Side-chain swaps in a minibinder against an MTH1187 family protein

The target is an MTH1187 family thiamine-binding protein from Methanosarcinales.

Target sequence: MANNIITAEIQIAVLGEDNDSLSGYISSAVKALEKMNIQYQVTPMGTAIQADSIDKILDACKTAHQAILDLGVNRILTNITIDHRIKGSKEMNDKVQSVLSKL

Starting binder: MSKKGMIRDLKALLAMYESNVARYGSAAEVMVDAFADTLREYHKPLGIPESEVDEVEKELNRAQSKGDYAKAIRLKQALLARLS

All structures and binding outcomes here are computed, not measured.

Round 1 makes p.Ser2Arg + p.Ala28Pro in the binder, and computed binding goes up. In the N-terminal loop, Ser2 hydrogen-bonds to target Asp18, whereas Arg2 forms salt bridges with both Asp18 and Asp20, a natural match for this acidic target loop. Binder Arg8 also gains contacts there. Pro28, in the loop between the first two helices, only grazes target Asn79. The credit cannot be divided, and both swaps enter the running best.

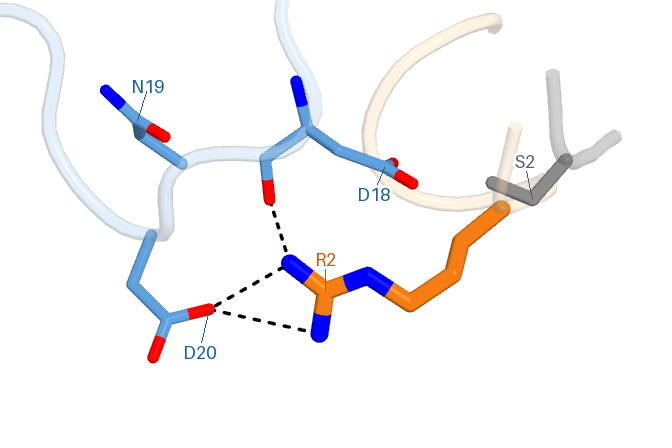
The p.Ser2Arg swap beside target Asp18, Asn19 and Asp20, with the old side chain gray, the new one orange and target residues blue. Throughout, dashed lines are the polar contacts of just the one model drawn; the text counts only contacts that most of the models share.

With p.Arg2Ala + p.Asp9Gln in round 2, computed binding goes down sharply. Ala2 cannot form the salt bridges. In helix 1, Gln9 preserves the contacts of Asp9 with target Leu15 and Gly16 and adds a hydrogen bond to the Glu17 backbone, but binder Arg8 loses several of its own. Either swap could be responsible.

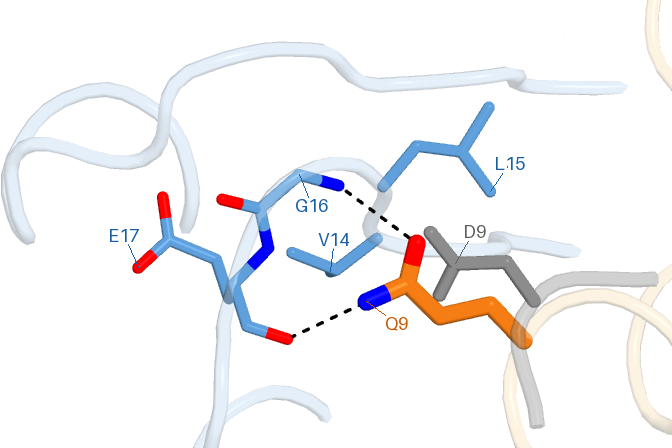
The p.Asp9Gln swap beside target Val14 to Glu17.

Round 3 tries p.Pro28Arg, and computed binding goes down. Arg28 finds no steady partner to replace the light contact with target Asn79, and distant binder Arg2 loses its salt bridges. Proline's rigidity may help hold the binder in position.

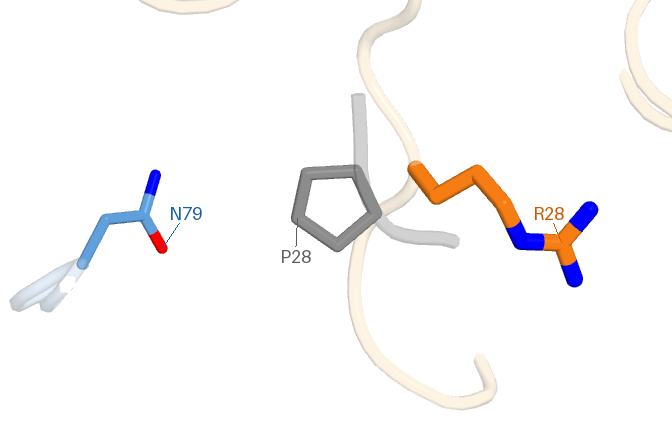
The p.Pro28Arg swap near target Asn79.

Round 4 pairs p.Arg2Tyr + p.Ala34Asp, and computed binding goes down steeply. Tyr2 merely brushes target Asp18, without the arginine's polar bonds. In helix 2, Asp34 presses a charge against hydrophobic target Leu77, which alanine only skimmed. Both changes plausibly cost something.

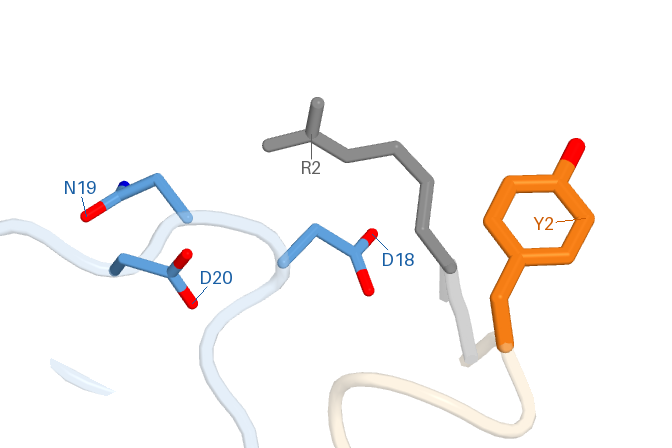
The p.Arg2Tyr swap beside target Asp18, Asn19 and Asp20.

After p.Arg8Ser in round 5, computed binding goes down. From helix 1, Arg8 hydrogen-bonds to the backbone of target Glu17, Asn19 and Asp20 and lies against Leu22. Serine reaches only Asp20, suggesting that this loop needs a long donor able to span it.

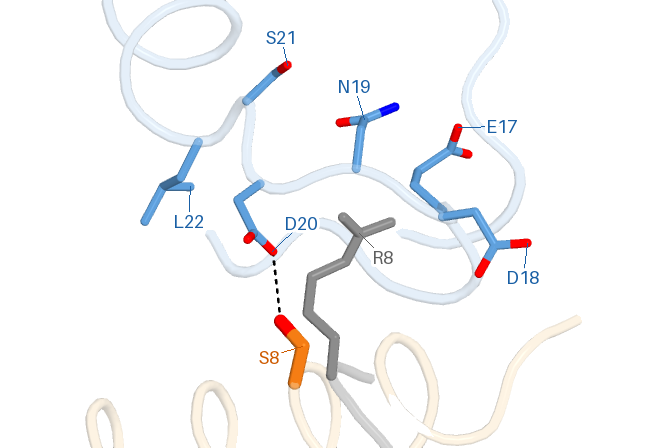
The p.Arg8Ser swap beside target Glu17 to Leu22.

In round 6, p.Asn20Asp + p.Arg23Ser leaves computed binding about level, and neither is kept. Both lie in helix 1, facing the target's strands. Asp20 retains the asparagine's hydrogen bonds to target Gln11 and Asn79, while Ser23 gives up the salt bridge to Glu9 and most contact with Met45. That bridge appears dispensable in this pairing.

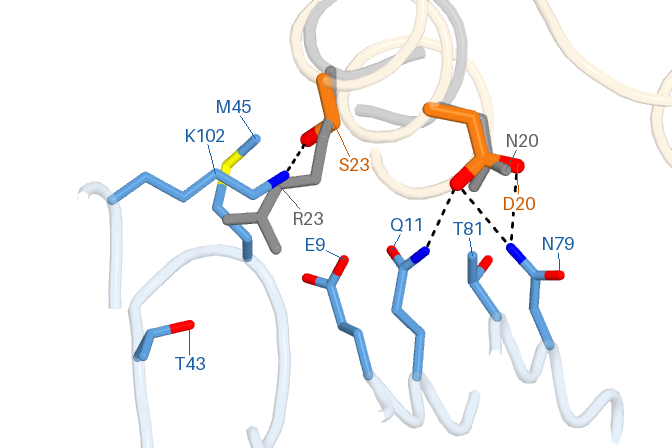
The p.Asn20Asp + p.Arg23Ser swaps with target residues including Glu9, Gln11, Met45 and Asn79.

Round 7 brings p.Asp9Glu + p.Arg23Lys, and computed binding goes down by a wide margin. Lys23 maintains the salt bridge to target Glu9. The binder's new Glu9 adds a hydrogen bond to the target Glu17 backbone, yet binder Arg2 loses bonds to Asp18 and Asp20. The longer acid may unsettle the fit along that loop.

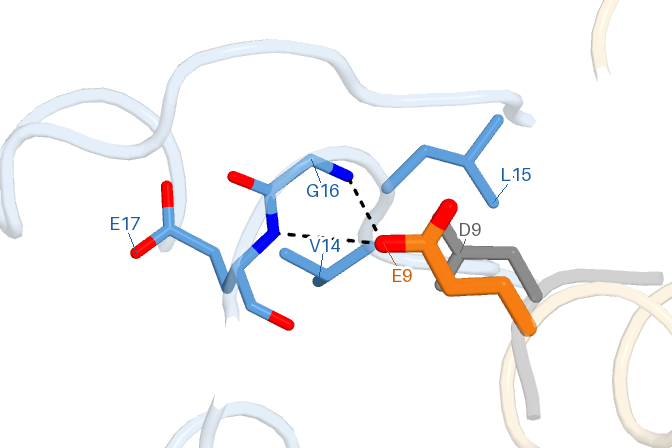
The p.Asp9Glu swap beside target Val14 to Glu17.

Round 8 combines p.Asp9Glu + p.Arg23Tyr, and computed binding goes down heavily. Tyr23 trades the salt bridge for nonpolar contact with target Met45 and Val99, while binder Arg2 and Arg8 both lose bonds to the acidic loop. The glutamate shared with round 7 is the likelier cause, though it is never tested alone.

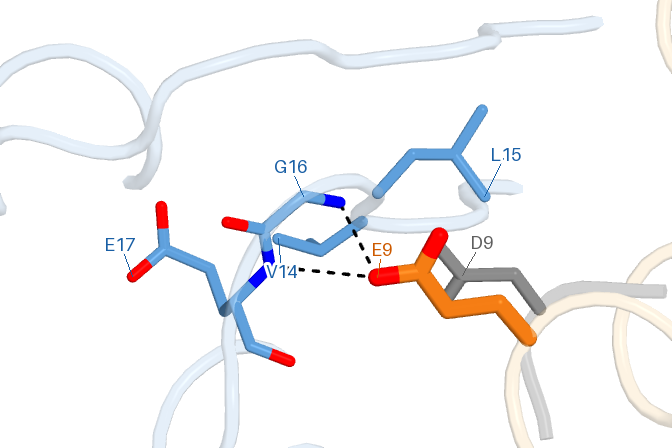
The p.Asp9Glu swap near target Leu15, Gly16 and Glu17.

With p.Arg2Ser + p.Met31Leu in round 9, computed binding holds roughly steady, and the running best stands. Ser2 still hydrogen-bonds to target Asp18, though the salt bridges and some binder Arg8 contacts disappear. In helix 2, Leu31 rests against target Leu77, where methionine met Asn79. Serine may be an adequate partner for the loop, or the leucine may offset a loss.

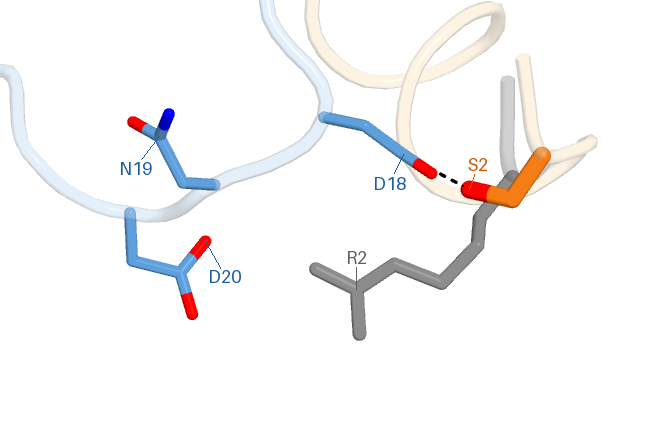
The p.Arg2Ser swap beside target Asp18, Asn19 and Asp20.

Round 10 tests p.Asn20Ser + p.Arg23Lys, and computed binding is essentially unchanged, so neither is adopted. Ser20 loses the hydrogen bonds to target Gln11 and Asn79, while Lys23 reproduces the arginine's contacts with Glu9 and Met45. This end of helix 1 seems tolerant.

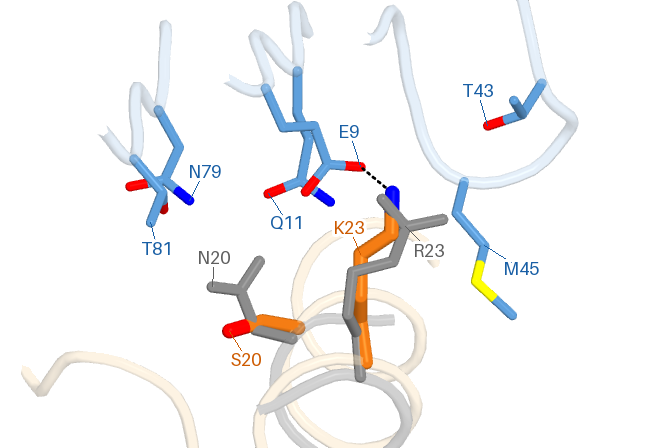
The p.Asn20Ser + p.Arg23Lys swaps with target residues including Glu9, Gln11, Met45 and Asn79.

Round 11 introduces p.Gly5Ala, and computed binding goes up. Glycine has no steady target contact, whereas alanine lightly meets Glu17 and Asp18, and binder Arg2 settles against Asp18. Alanine favors helices more than glycine does, so it may steady the start of helix 1. It joins the running best.

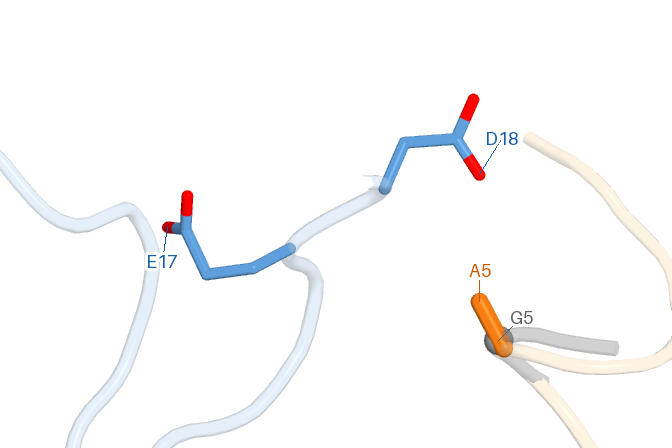
The p.Gly5Ala swap beside target Glu17 and Asp18.

Under p.Leu13Trp + p.Tyr24Val in round 12, computed binding goes down markedly. Trp13, midway along helix 1, extends the leucine's contact with target Leu15 to Leu77. Val24, at the helix's end, loses the tyrosine's hydrogen bond to target Glu9 and its contact with Thr81. Binder Ser19, Asn20 and Arg23 also shed contacts, so the added bulk, the missing ring or both may shift the helix.

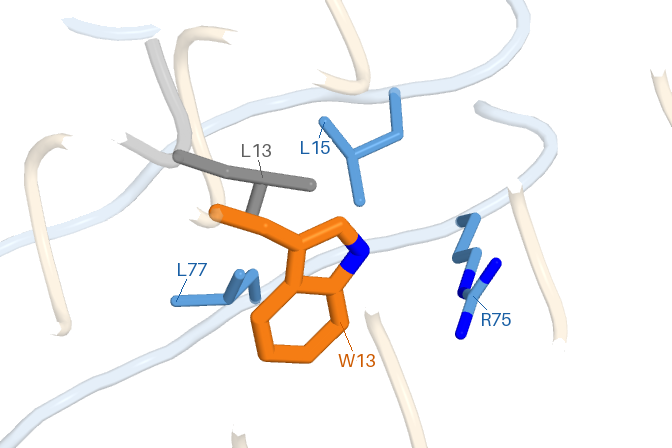
The p.Leu13Trp swap beside target Leu15, Arg75 and Leu77.

Round 13 makes p.Lys4Met + p.Arg8Thr, and computed binding goes down. Early in helix 1, Lys4's salt bridge to target Asp20 vanishes along with Arg8's backbone hydrogen bonds, and neither replacement holds a contact. As in round 5, a short residue at position 8 seems unable to span the loop, though the lost lysine may contribute.

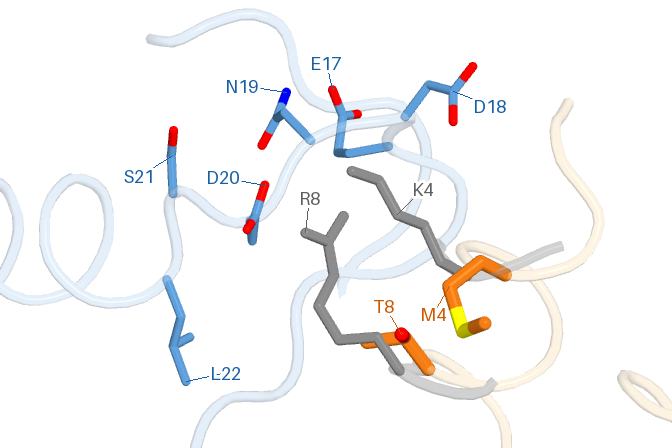
The p.Lys4Met + p.Arg8Thr swaps beside target Glu17 to Leu22.

In round 14, p.Arg2Ile makes computed binding go down. Isoleucine retains only the hydrogen bond from its own backbone to target Asp18, and binder Arg8 loses contacts with Asp20 and Leu22. A hydrocarbon side chain has little to offer these carboxylates, which arginine, and serine at Asp18, can engage.

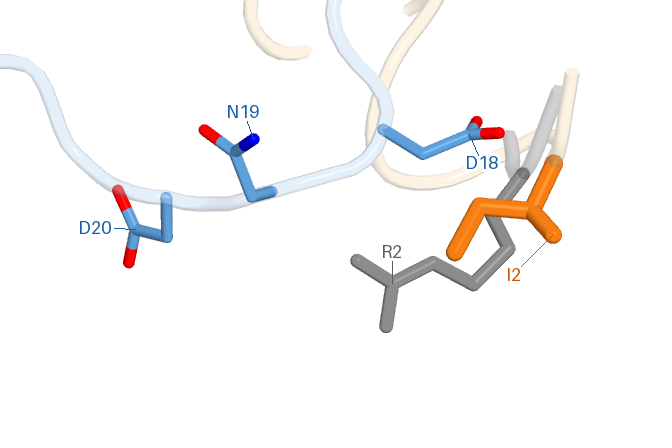
The p.Arg2Ile swap beside target Asp18, Asn19 and Asp20.

Round 15 tries p.Asp9Tyr, and computed binding goes down drastically. The complex can no longer be modelled reliably, so the new contacts are unknown. Aspartate sits against target Leu15 and hydrogen-bonds to the Gly16 backbone. Given the results with glutamine and glutamate, the site probably suits only a short side chain.

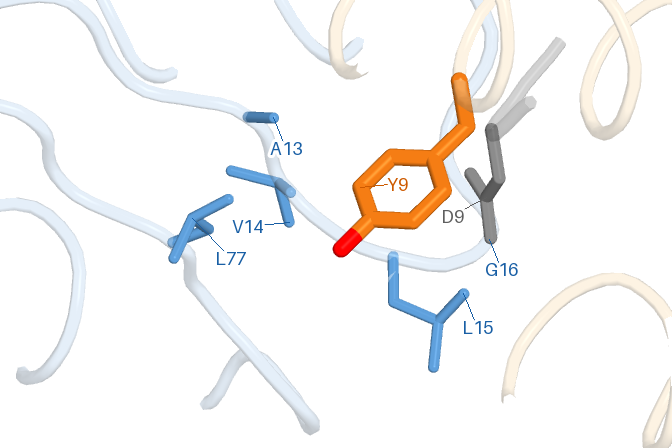
The p.Asp9Tyr swap with target Ala13 to Gly16 and Leu77.

With p.Ala12Gln + p.Ser19Asp in round 16, both in helix 1, computed binding goes up. Where alanine has no steady contact, Gln12 lies against target Ala13 and hydrogen-bonds to the Val14 backbone, as an amide can along an exposed strand edge. Asp19 preserves the serine's contacts with target Gln11 and Met45, while binder Met16, Arg23 and Tyr24 each lose some contact. The glutamine offers the clearer explanation but is not isolated, and both swaps carry forward.

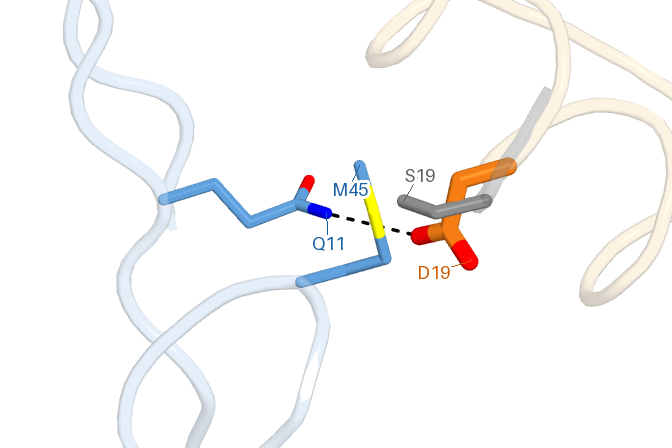
The p.Ser19Asp swap beside target Gln11 and Met45.

Round 17 applies p.Arg23Lys + p.Met31Leu, and computed binding goes up. Lys23 keeps the salt bridge to target Glu9, and Leu31 exchanges polar Asn79 for hydrophobic Leu77. Binder Met16 gains contact with both of those residues. Tighter nonpolar packing may outweigh the new closeness of binder Asp19 to the like-charged target Glu9. Each swap appeared earlier in a neutral pairing, so context seems to matter. Both enter the running best.

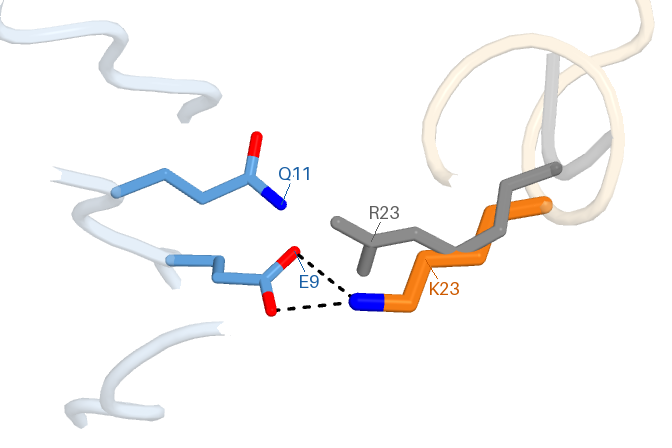
The p.Arg23Lys swap beside target Glu9 and Gln11.

Round 18 tests p.Glu41Met in helix 2, and computed binding hardly moves. Either side chain only skims target Arg75, so the charge here probably matters little. The swap is not kept.

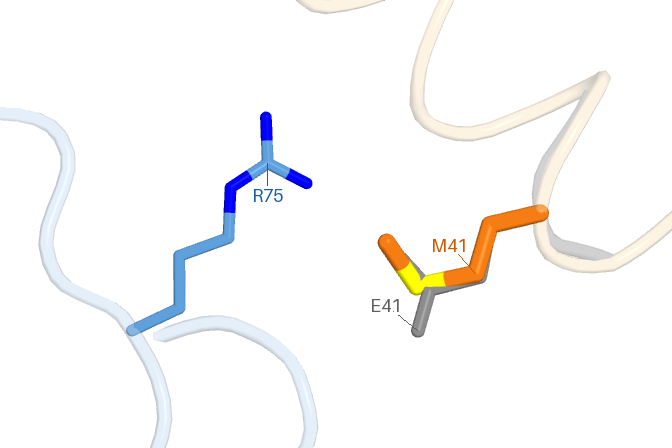
The p.Glu41Met swap near target Arg75.

The best design overall comes from round 17 and carries p.Ser2Arg + p.Gly5Ala + p.Ala12Gln + p.Ser19Asp + p.Arg23Lys + p.Ala28Pro + p.Met31Leu. Its computed binding is far above that of the start, and its interface is predicted with confidence.

Final binder: MRKKAMIRDLKQLLAMYEDNVAKYGSAPEVLVDAFADTLREYHKPLGIPESEVDEVEKELNRAQSKGDYAKAIRLKQALLARLS

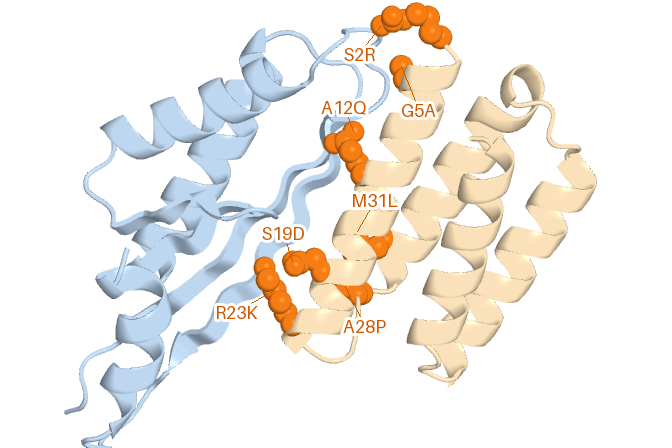
The final complex, with the target pale blue, the binder pale orange and side chains that differ from the start as orange spheres.

Against this target, the predictions favor a binder that meets the acidic Glu17 to Asp20 loop with long, positive donors: Arg2 and Arg8, supported by Lys4, with Ala5 nearby. They favor a short Asp9 at target Gly16 and, as part of a pair, Gln12 reaching the Val14 backbone. The best model covers target Ala13, Leu15 and Leu77 with medium-sized hydrophobic residues, Met16, Leu13 and Leu31, and retains Tyr24 against Thr81, Thr38 bonded to Arg75 and Pro28 between the helices. Binder positions 19, 20 and 23 accept several polar side chains opposite target Glu9, Gln11 and Asn79. The predictions disfavor larger residues at binder position 9, short ones at 8, hydrophobic ones at 2 and arginine at 28. Trp13, Val24 and Asp34 also warrant caution, though each appears only alongside another swap.